Substitutions in a minibinder against a DUF2795 domain-containing protein

The target was a bacterial DUF2795 domain-containing protein.

Target sequence: MAKINPIQLQKHLGGVDYPASKRDLMAAAERNGADDDVRAALEALPDEEYRTPTDVSHALGGQARDRKDGRK

Starting binder sequence: SRDRIVMKNLELEVILLPGKRAVIRVLIKRGGVNLRTTRALAEIIIKYLVSEGYRIEPEFRIKSDSERAAREVRRVFRDVLAAQ

Predicted starting complex, target first:
């Protein structure tokens, strides 16, 4: 996934109350007009609860580098 | 350029100025401020701007009806900036 400007990411996640679910993050991104890259990155997130904006950024950073989950 | 990040009780505005300078403005709306989320946003924004070579103006312009909330948020931003 291409590198996402973290300020632009947080702009697209505006209006989210933390802790937030994946669904809440995707709804916010849709509401704020996120482009395809941001939407795809959010769709790939683990279906978990995110406590802070940092937790979201961290999950996206790990996702963007390498998909290492699943089987070893 | 100017980017605005809107949260439930708080709006952040990041203003990029000529000469690689950045100003951060904060409007604290009604209700309580989530300092955990505020610190997380400050860390994300300030770390990124510093990594891009920006000099962040240390006078954080914070507008609030609550002196306590303004003091808490200003401290958060100053602490994050100082840690860079």

All structures and effects on binding described here were predicted by computer, and none was measured.

The first design made three substitutions in the binder's first helix, T37D+A40H+L41R. Thr37, Ala40 and Leu41 all rested against target Pro53, and Leu41 also met target Gln10. The mutant was predicted to bind more avidly than the starting binder and became the running best. Arg41 hydrogen-bonded to the target at Gln10 and the backbone of Leu13 and Val16. His40 lay against target Thr52 and Pro53 and hydrogen-bonded to Thr54, while Asp37 made little contact. The new bonds probably outweighed a lost backbone bond between binder Val6 and target Gly15, though no substitution was tested alone.

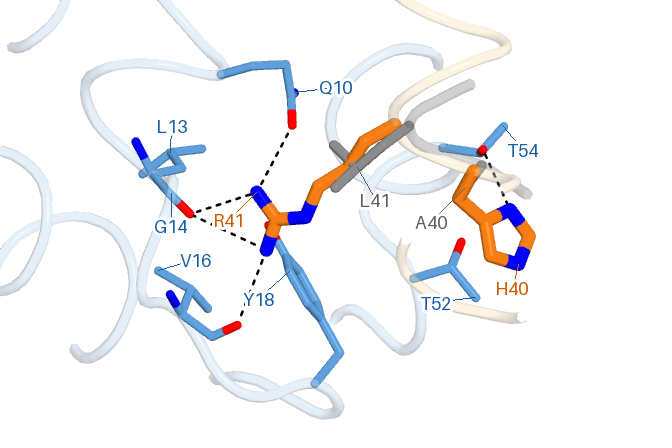
L41R and A40H near target Gln10, Leu13, Val16 and Thr54, with old side chains gray, new ones orange and target residues blue. Here and below, any dashes link polar atoms that lie close in one sampled model; the text follows the consensus of the predictions, so the two can differ.

I5K changed the binder's first strand, where Ile5 packed against target Gln10 and Lys11. Predicted binding by this variant trailed far behind that of the running best. No reliable complex emerged, perhaps because lysine replaced hydrophobic packing with a positive charge beside target Lys11.

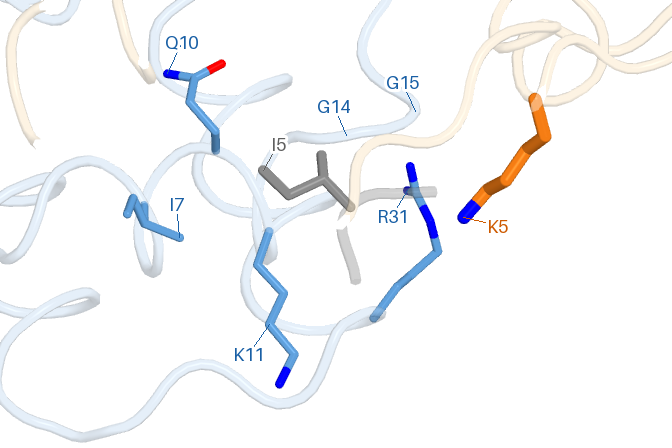
I5K overlaid on the earlier pose, near target Gln10 and Lys11.

I5V+I45N+L49M altered the same strand position along with Ile45 and Leu49, first-helix residues that had started out against target Ile7. The combination was predicted to be highly detrimental to binding. The binder could not be placed with confidence. Shortening one hydrophobic side chain and making another polar may have disrupted a shared packing surface.

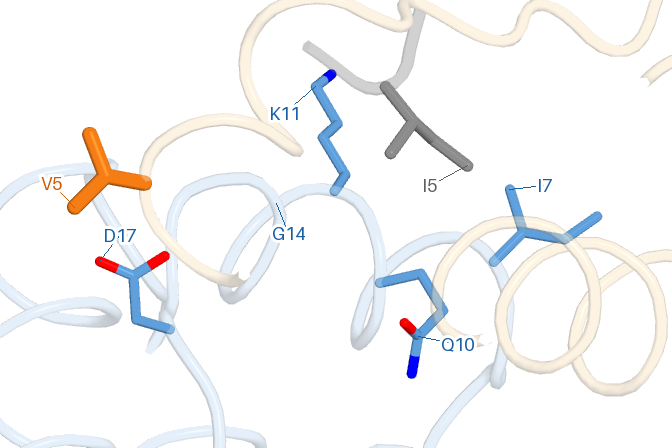
I5V overlaid on the earlier pose, near target Ile7, Gln10 and Lys11.

K20G removed a side chain in the binder's third strand that had no lasting contact with the target. It improved modelled binding and was carried forward. Gly20 made no steady contact either, but binder Val14 now met target Ile7, and binder Lys8 eased away from target Asp17. Any effect was presumably indirect.

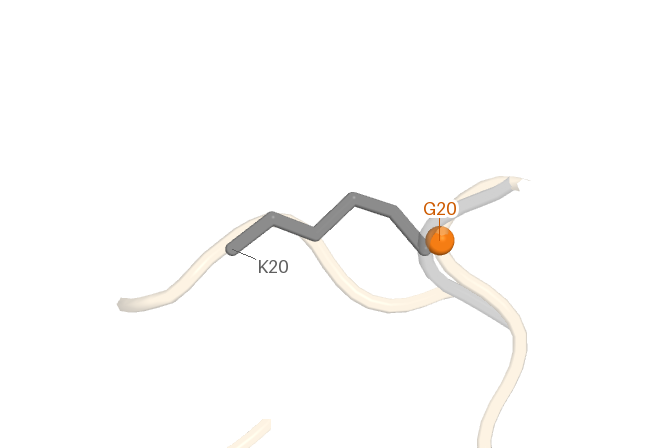
K20G, with no target residue close enough to draw.

In D3N+V14K+E43K, binder Asp3 had touched target Ile7, hydrogen-bonded to Gln8 and formed a salt bridge with Lys11. Binder Val14 also touched Ile7, while Glu43 had no steady partner. The mutant was expected to bind far less avidly than the running best, and its pose was unresolved. Losing the salt bridge and placing a charge against target Ile7 were both plausible causes.

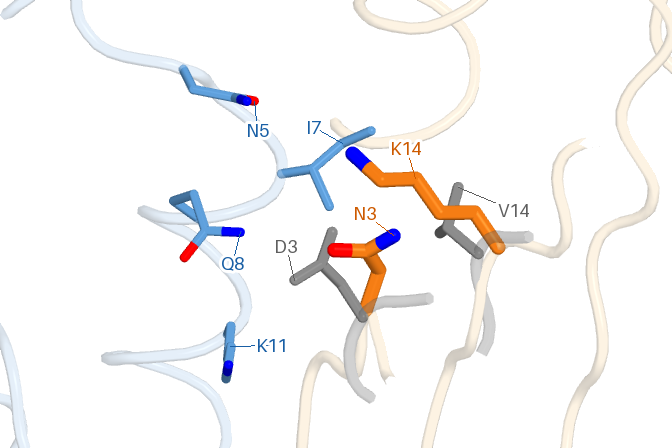
D3N and V14K overlaid on the earlier pose, near target Ile7, Gln8 and Lys11.

I44L reshaped a side chain in the binder's first helix that lay against target Gln10, Pro53 and Ser57. Computed binding resembled that of the running best, so Ile44 stayed. Leucine kept the Pro53 and Ser57 contacts, and binder Arg41 picked up the packing against Gln10, possibly compensating.

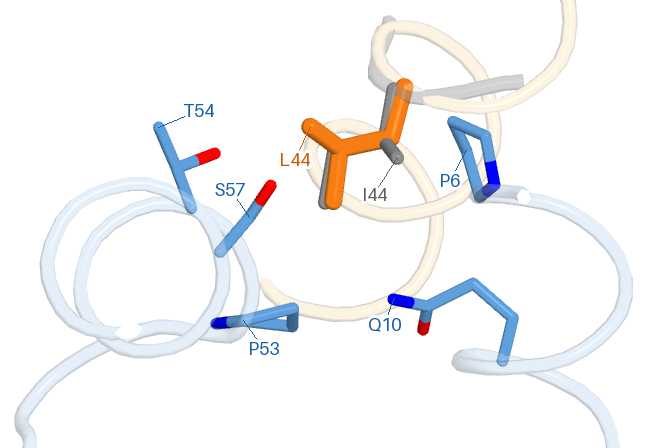
I44L among target Gln10, Pro53 and Ser57.

E43R reversed the charge of binder Glu43, a helix residue without a persistent target contact. The substitution was predicted to be neutral for binding and was not kept. Arginine found no partner either, which suggested that charge mattered little here.

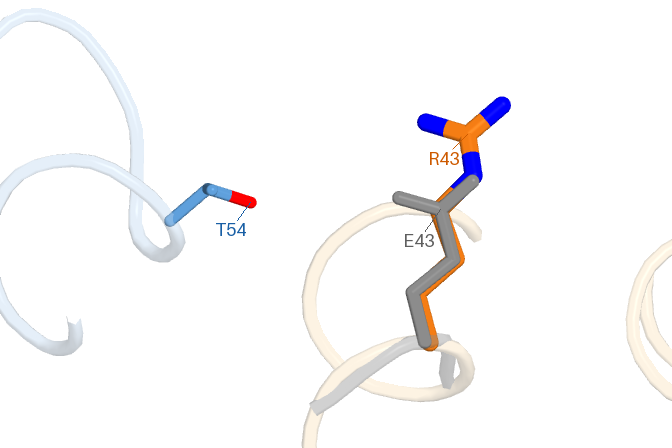
E43R near target Thr54.

K29V replaced a binder loop lysine that made no stable contact with the target. It left predicted binding about the same and was set aside. Val29 was equally uninvolved, and binder Lys8 returned to target Asp17 without evident benefit.

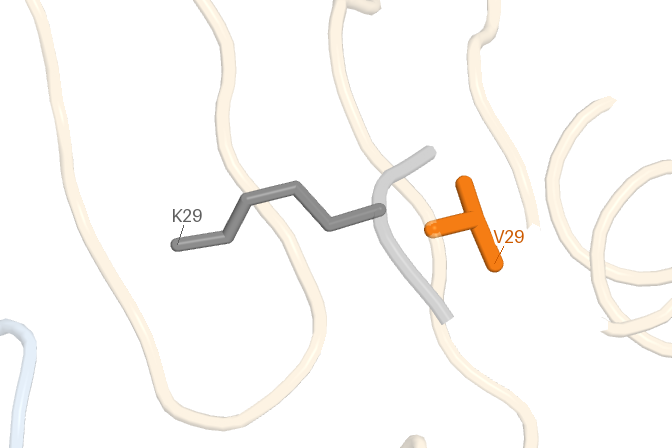
K29V, with no target residue within drawing range.

R41K exchanged binder Arg41, which hydrogen-bonded to target Gln10 and the Leu13 and Val16 backbone, for another positive residue. The mutant was predicted to bind less avidly than the running best. Lysine kept the contacts with target Gln10 and Pro53 but lost the backbone bonds. Binder Val6 regained its bond to target Gly15, and binder Asp37 settled against target Tyr18 and Pro53, without making up the difference. Arginine's longer reach and branched hydrogen-bond donors apparently offered more than charge alone.

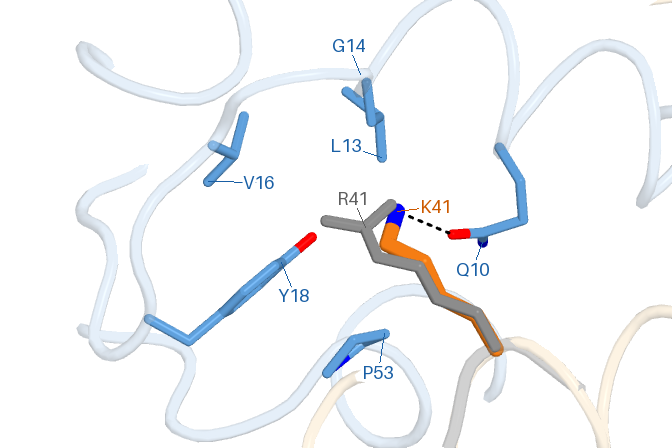
R41K near target Gln10, Leu13, Val16 and Pro53.

L49G stripped the side chain from binder Leu49, which leaned on target Ile7. Modelled binding fell far short of that of the running best, with no dependable pose. Glycine offered nothing to cover Ile7 and may also have loosened the helix.

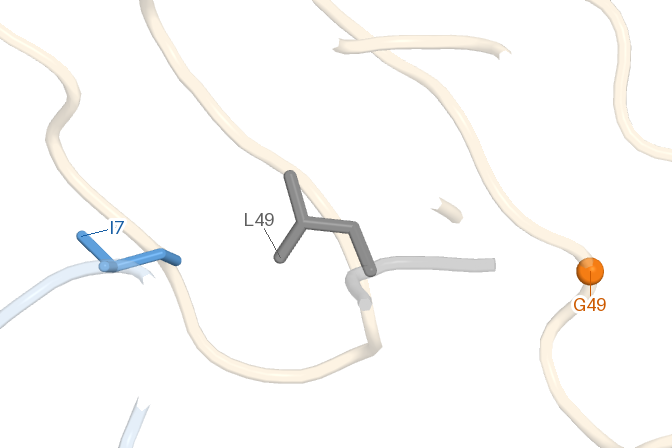
L49G overlaid on the earlier pose, beside target Ile7.

I45Y put an aromatic ring in place of binder Ile45, then in contact with target Ile7 and Gln10. It was predicted to be strongly detrimental to binding. The arrangement of the complex was uncertain, and tyrosine may have been too bulky for the space.

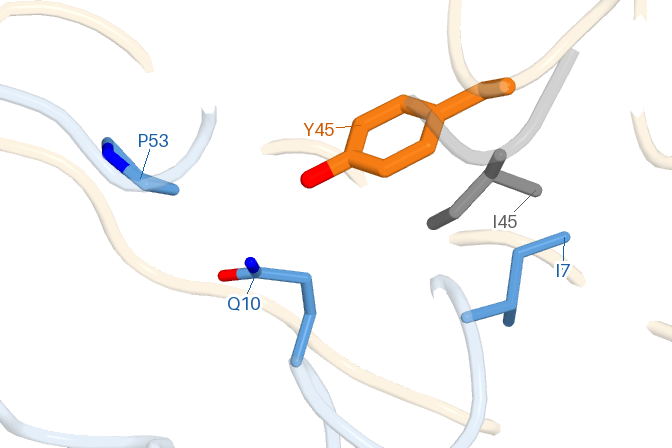
I45Y near target Ile7, Gln10 and Pro53.

R4N+I5T+I45A changed binder Arg4, which grazed target Lys11, and the isoleucines that together covered target Ile7, Gln10 and Lys11. It sharply worsened predicted binding and gave no trustworthy pose. As with the earlier joint change at positions 5 and 45, reduced hydrophobic packing was a likely cause.

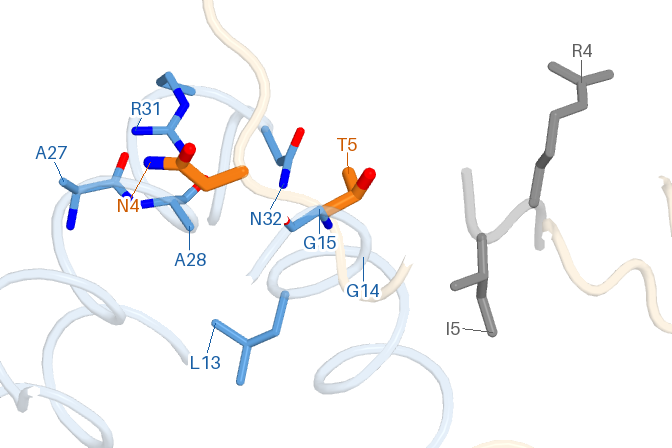
I5T and R4N overlaid on the earlier pose, near target Leu13, Gly14 and Arg31.

M7L altered a binder loop residue that only brushed target Gly14. The mutant was expected to bind more avidly than the running best and took its place. Leu7 packed against Gly14. Glycine leaves the backbone accessible, and the less flexible leucine may have settled on it more readily than methionine.

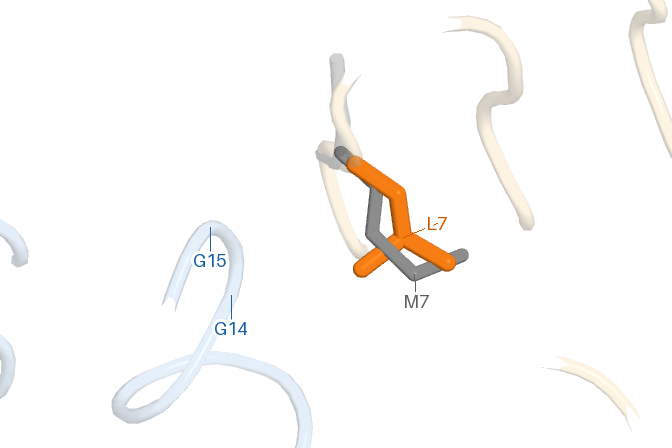
M7L beside target Gly14 and Gly15.

H40Y enlarged the ring of binder His40, which lay across target Thr52, Pro53 and Thr54 and hydrogen-bonded to the last. Predicted binding was similar to that of the running best, and histidine was retained. Tyrosine kept Thr52 and Pro53 but lost Thr54, so that hydrogen bond seemed dispensable when a larger ring was present.

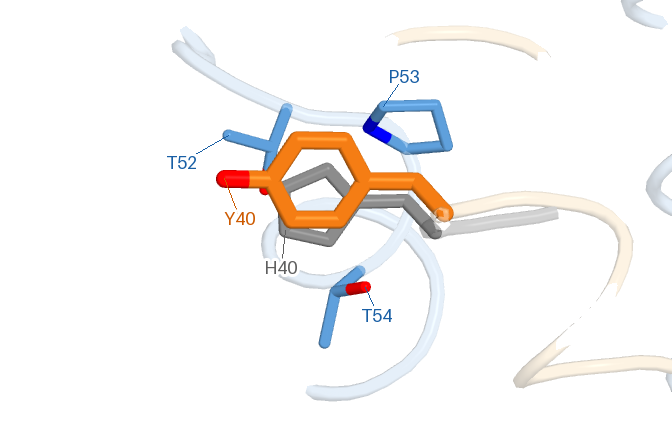
H40Y beside target Thr52, Pro53 and Thr54.

D37T+H40D+R74E changed the same histidine, along with binder Asp37, which skimmed target Val16, Tyr18 and Pro53, and binder Arg74, a second-helix residue with no steady target contact. The set was predicted to be very detrimental to binding. Thr37 met target Tyr18 and Asp40 hydrogen-bonded to target Thr52 and Thr54, but binder Ile44 and Ile45 lost target Ser57 and Gln10, respectively. Lost packing or the cost of partly burying an acid may have outweighed the gains.

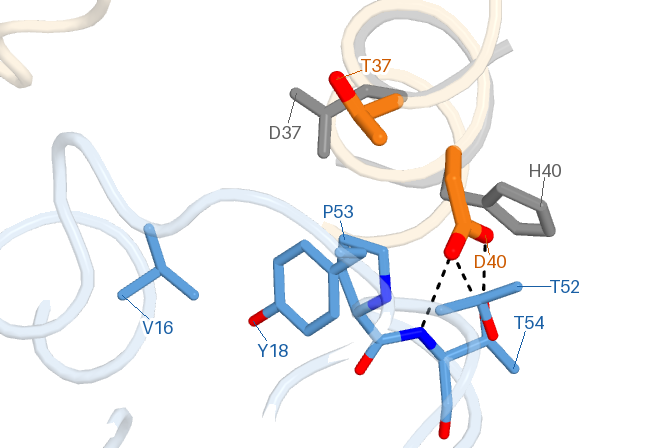
H40D and D37T near target Tyr18, Thr52, Pro53 and Thr54.

K8I replaced a binder loop lysine in only glancing contact with target Asp17. It greatly worsened computed binding, even though Ile8 packed against Asp17. A hydrophobic group probably shielded the acid from water, whereas lysine had offered an opposite charge.

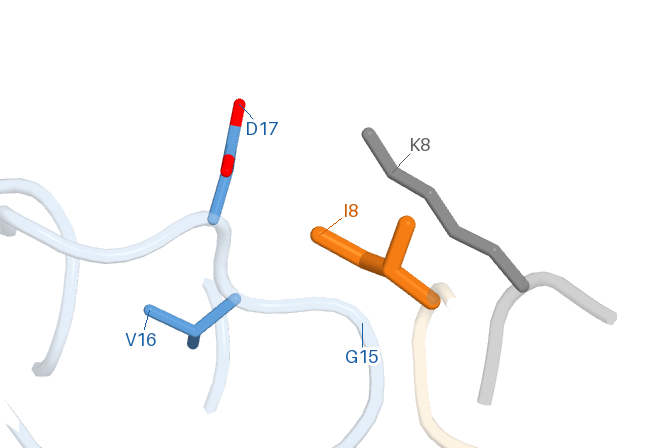
K8I near target Gly15, Val16 and Asp17.

D3I+K8N+L49V changed that lysine together with binder Asp3, the partner of target Gln8 and Lys11, and binder Leu49, which touched target Ile7. The mutant was predicted to bind much less avidly than the running best. No convincing pose was found. Removing complementary charges and shortening the leucine could each have contributed.

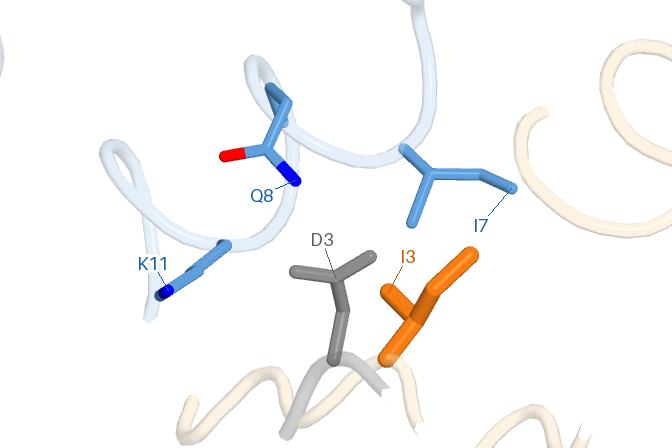
D3I overlaid on the earlier pose, near target Ile7, Gln8 and Lys11.

I44Y introduced a ring where binder Ile44 met target Gln10, Pro53 and Ser57. Modelled binding lagged far behind that of the running best, and the binder had no well-defined position. Since leucine had been tolerated, tyrosine's bulk was the likely problem.

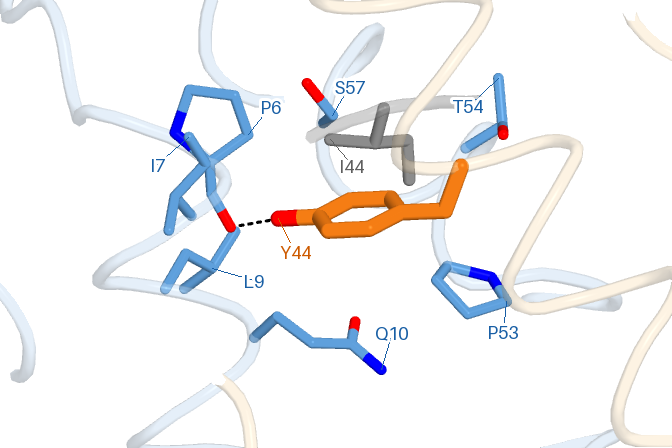
I44Y among target Pro6, Gln10, Pro53 and Ser57.

L49F enlarged binder Leu49, next to target Ile7. The substitution was predicted to be severely detrimental to binding. Phe49 still touched Ile7, but binder Asp3 no longer did, and binder Arg41 lost its bond to the target Val16 backbone. The ring may have nudged the partners out of alignment.

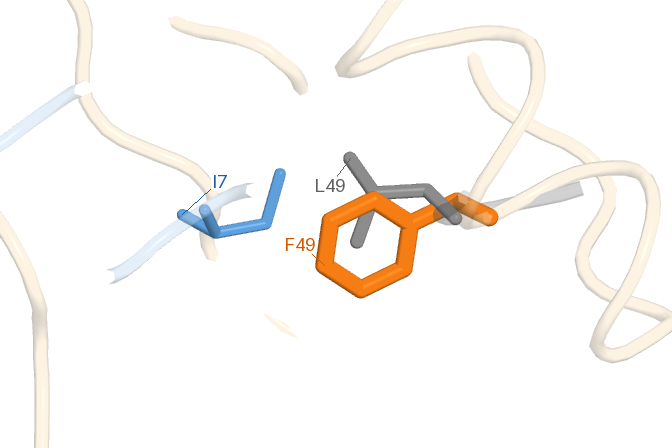
L49F beside target Ile7.

The best design overall carried M7L+K20G+T37D+A40H+L41R. It had a confidently modelled interface and was predicted to bind far better than the starting binder.

Final binder sequence: SRDRIVLKNLELEVILLPGGRAVIRVLIKRGGVNLRDTRHRAEIIIKYLVSEGYRIEPEFRIKSDSERAAREVRRVFRDVLAAQ

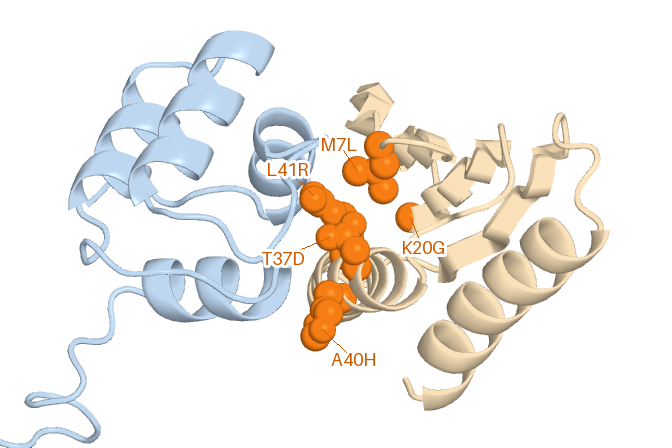
The final complex, with the target pale blue, the binder pale orange and side chains that differ from the start as orange spheres.

The predictions favored a binder that covered target Ile7, Gln10, Lys11 and Pro53 with medium-sized aliphatic side chains, here Ile5, Val14, Ile44, Ile45 and Leu49, with leucine also acceptable at 44. They preferred Arg41 to lysine for reaching the target's loop backbone, and Leu7 to methionine against target Gly14. Histidine or tyrosine suited position 40 over target Thr52 and Pro53, and Gly20 helped for reasons the contacts left unclear.

The favored design also kept Lys8 near target Asp17 and Asp3 paired with target Lys11, although Asp3 was never changed alone. Binder Val6 formed a backbone bond with target Gly15, and binder Tyr48 covered target Asn5, Pro6 and Ile7, but neither was varied. The predictions argued against aromatic rings at binder positions 44, 45 and 49, glycine at 49, lysine at 5, isoleucine at 8, and combinations that made the aliphatic patch smaller or more polar.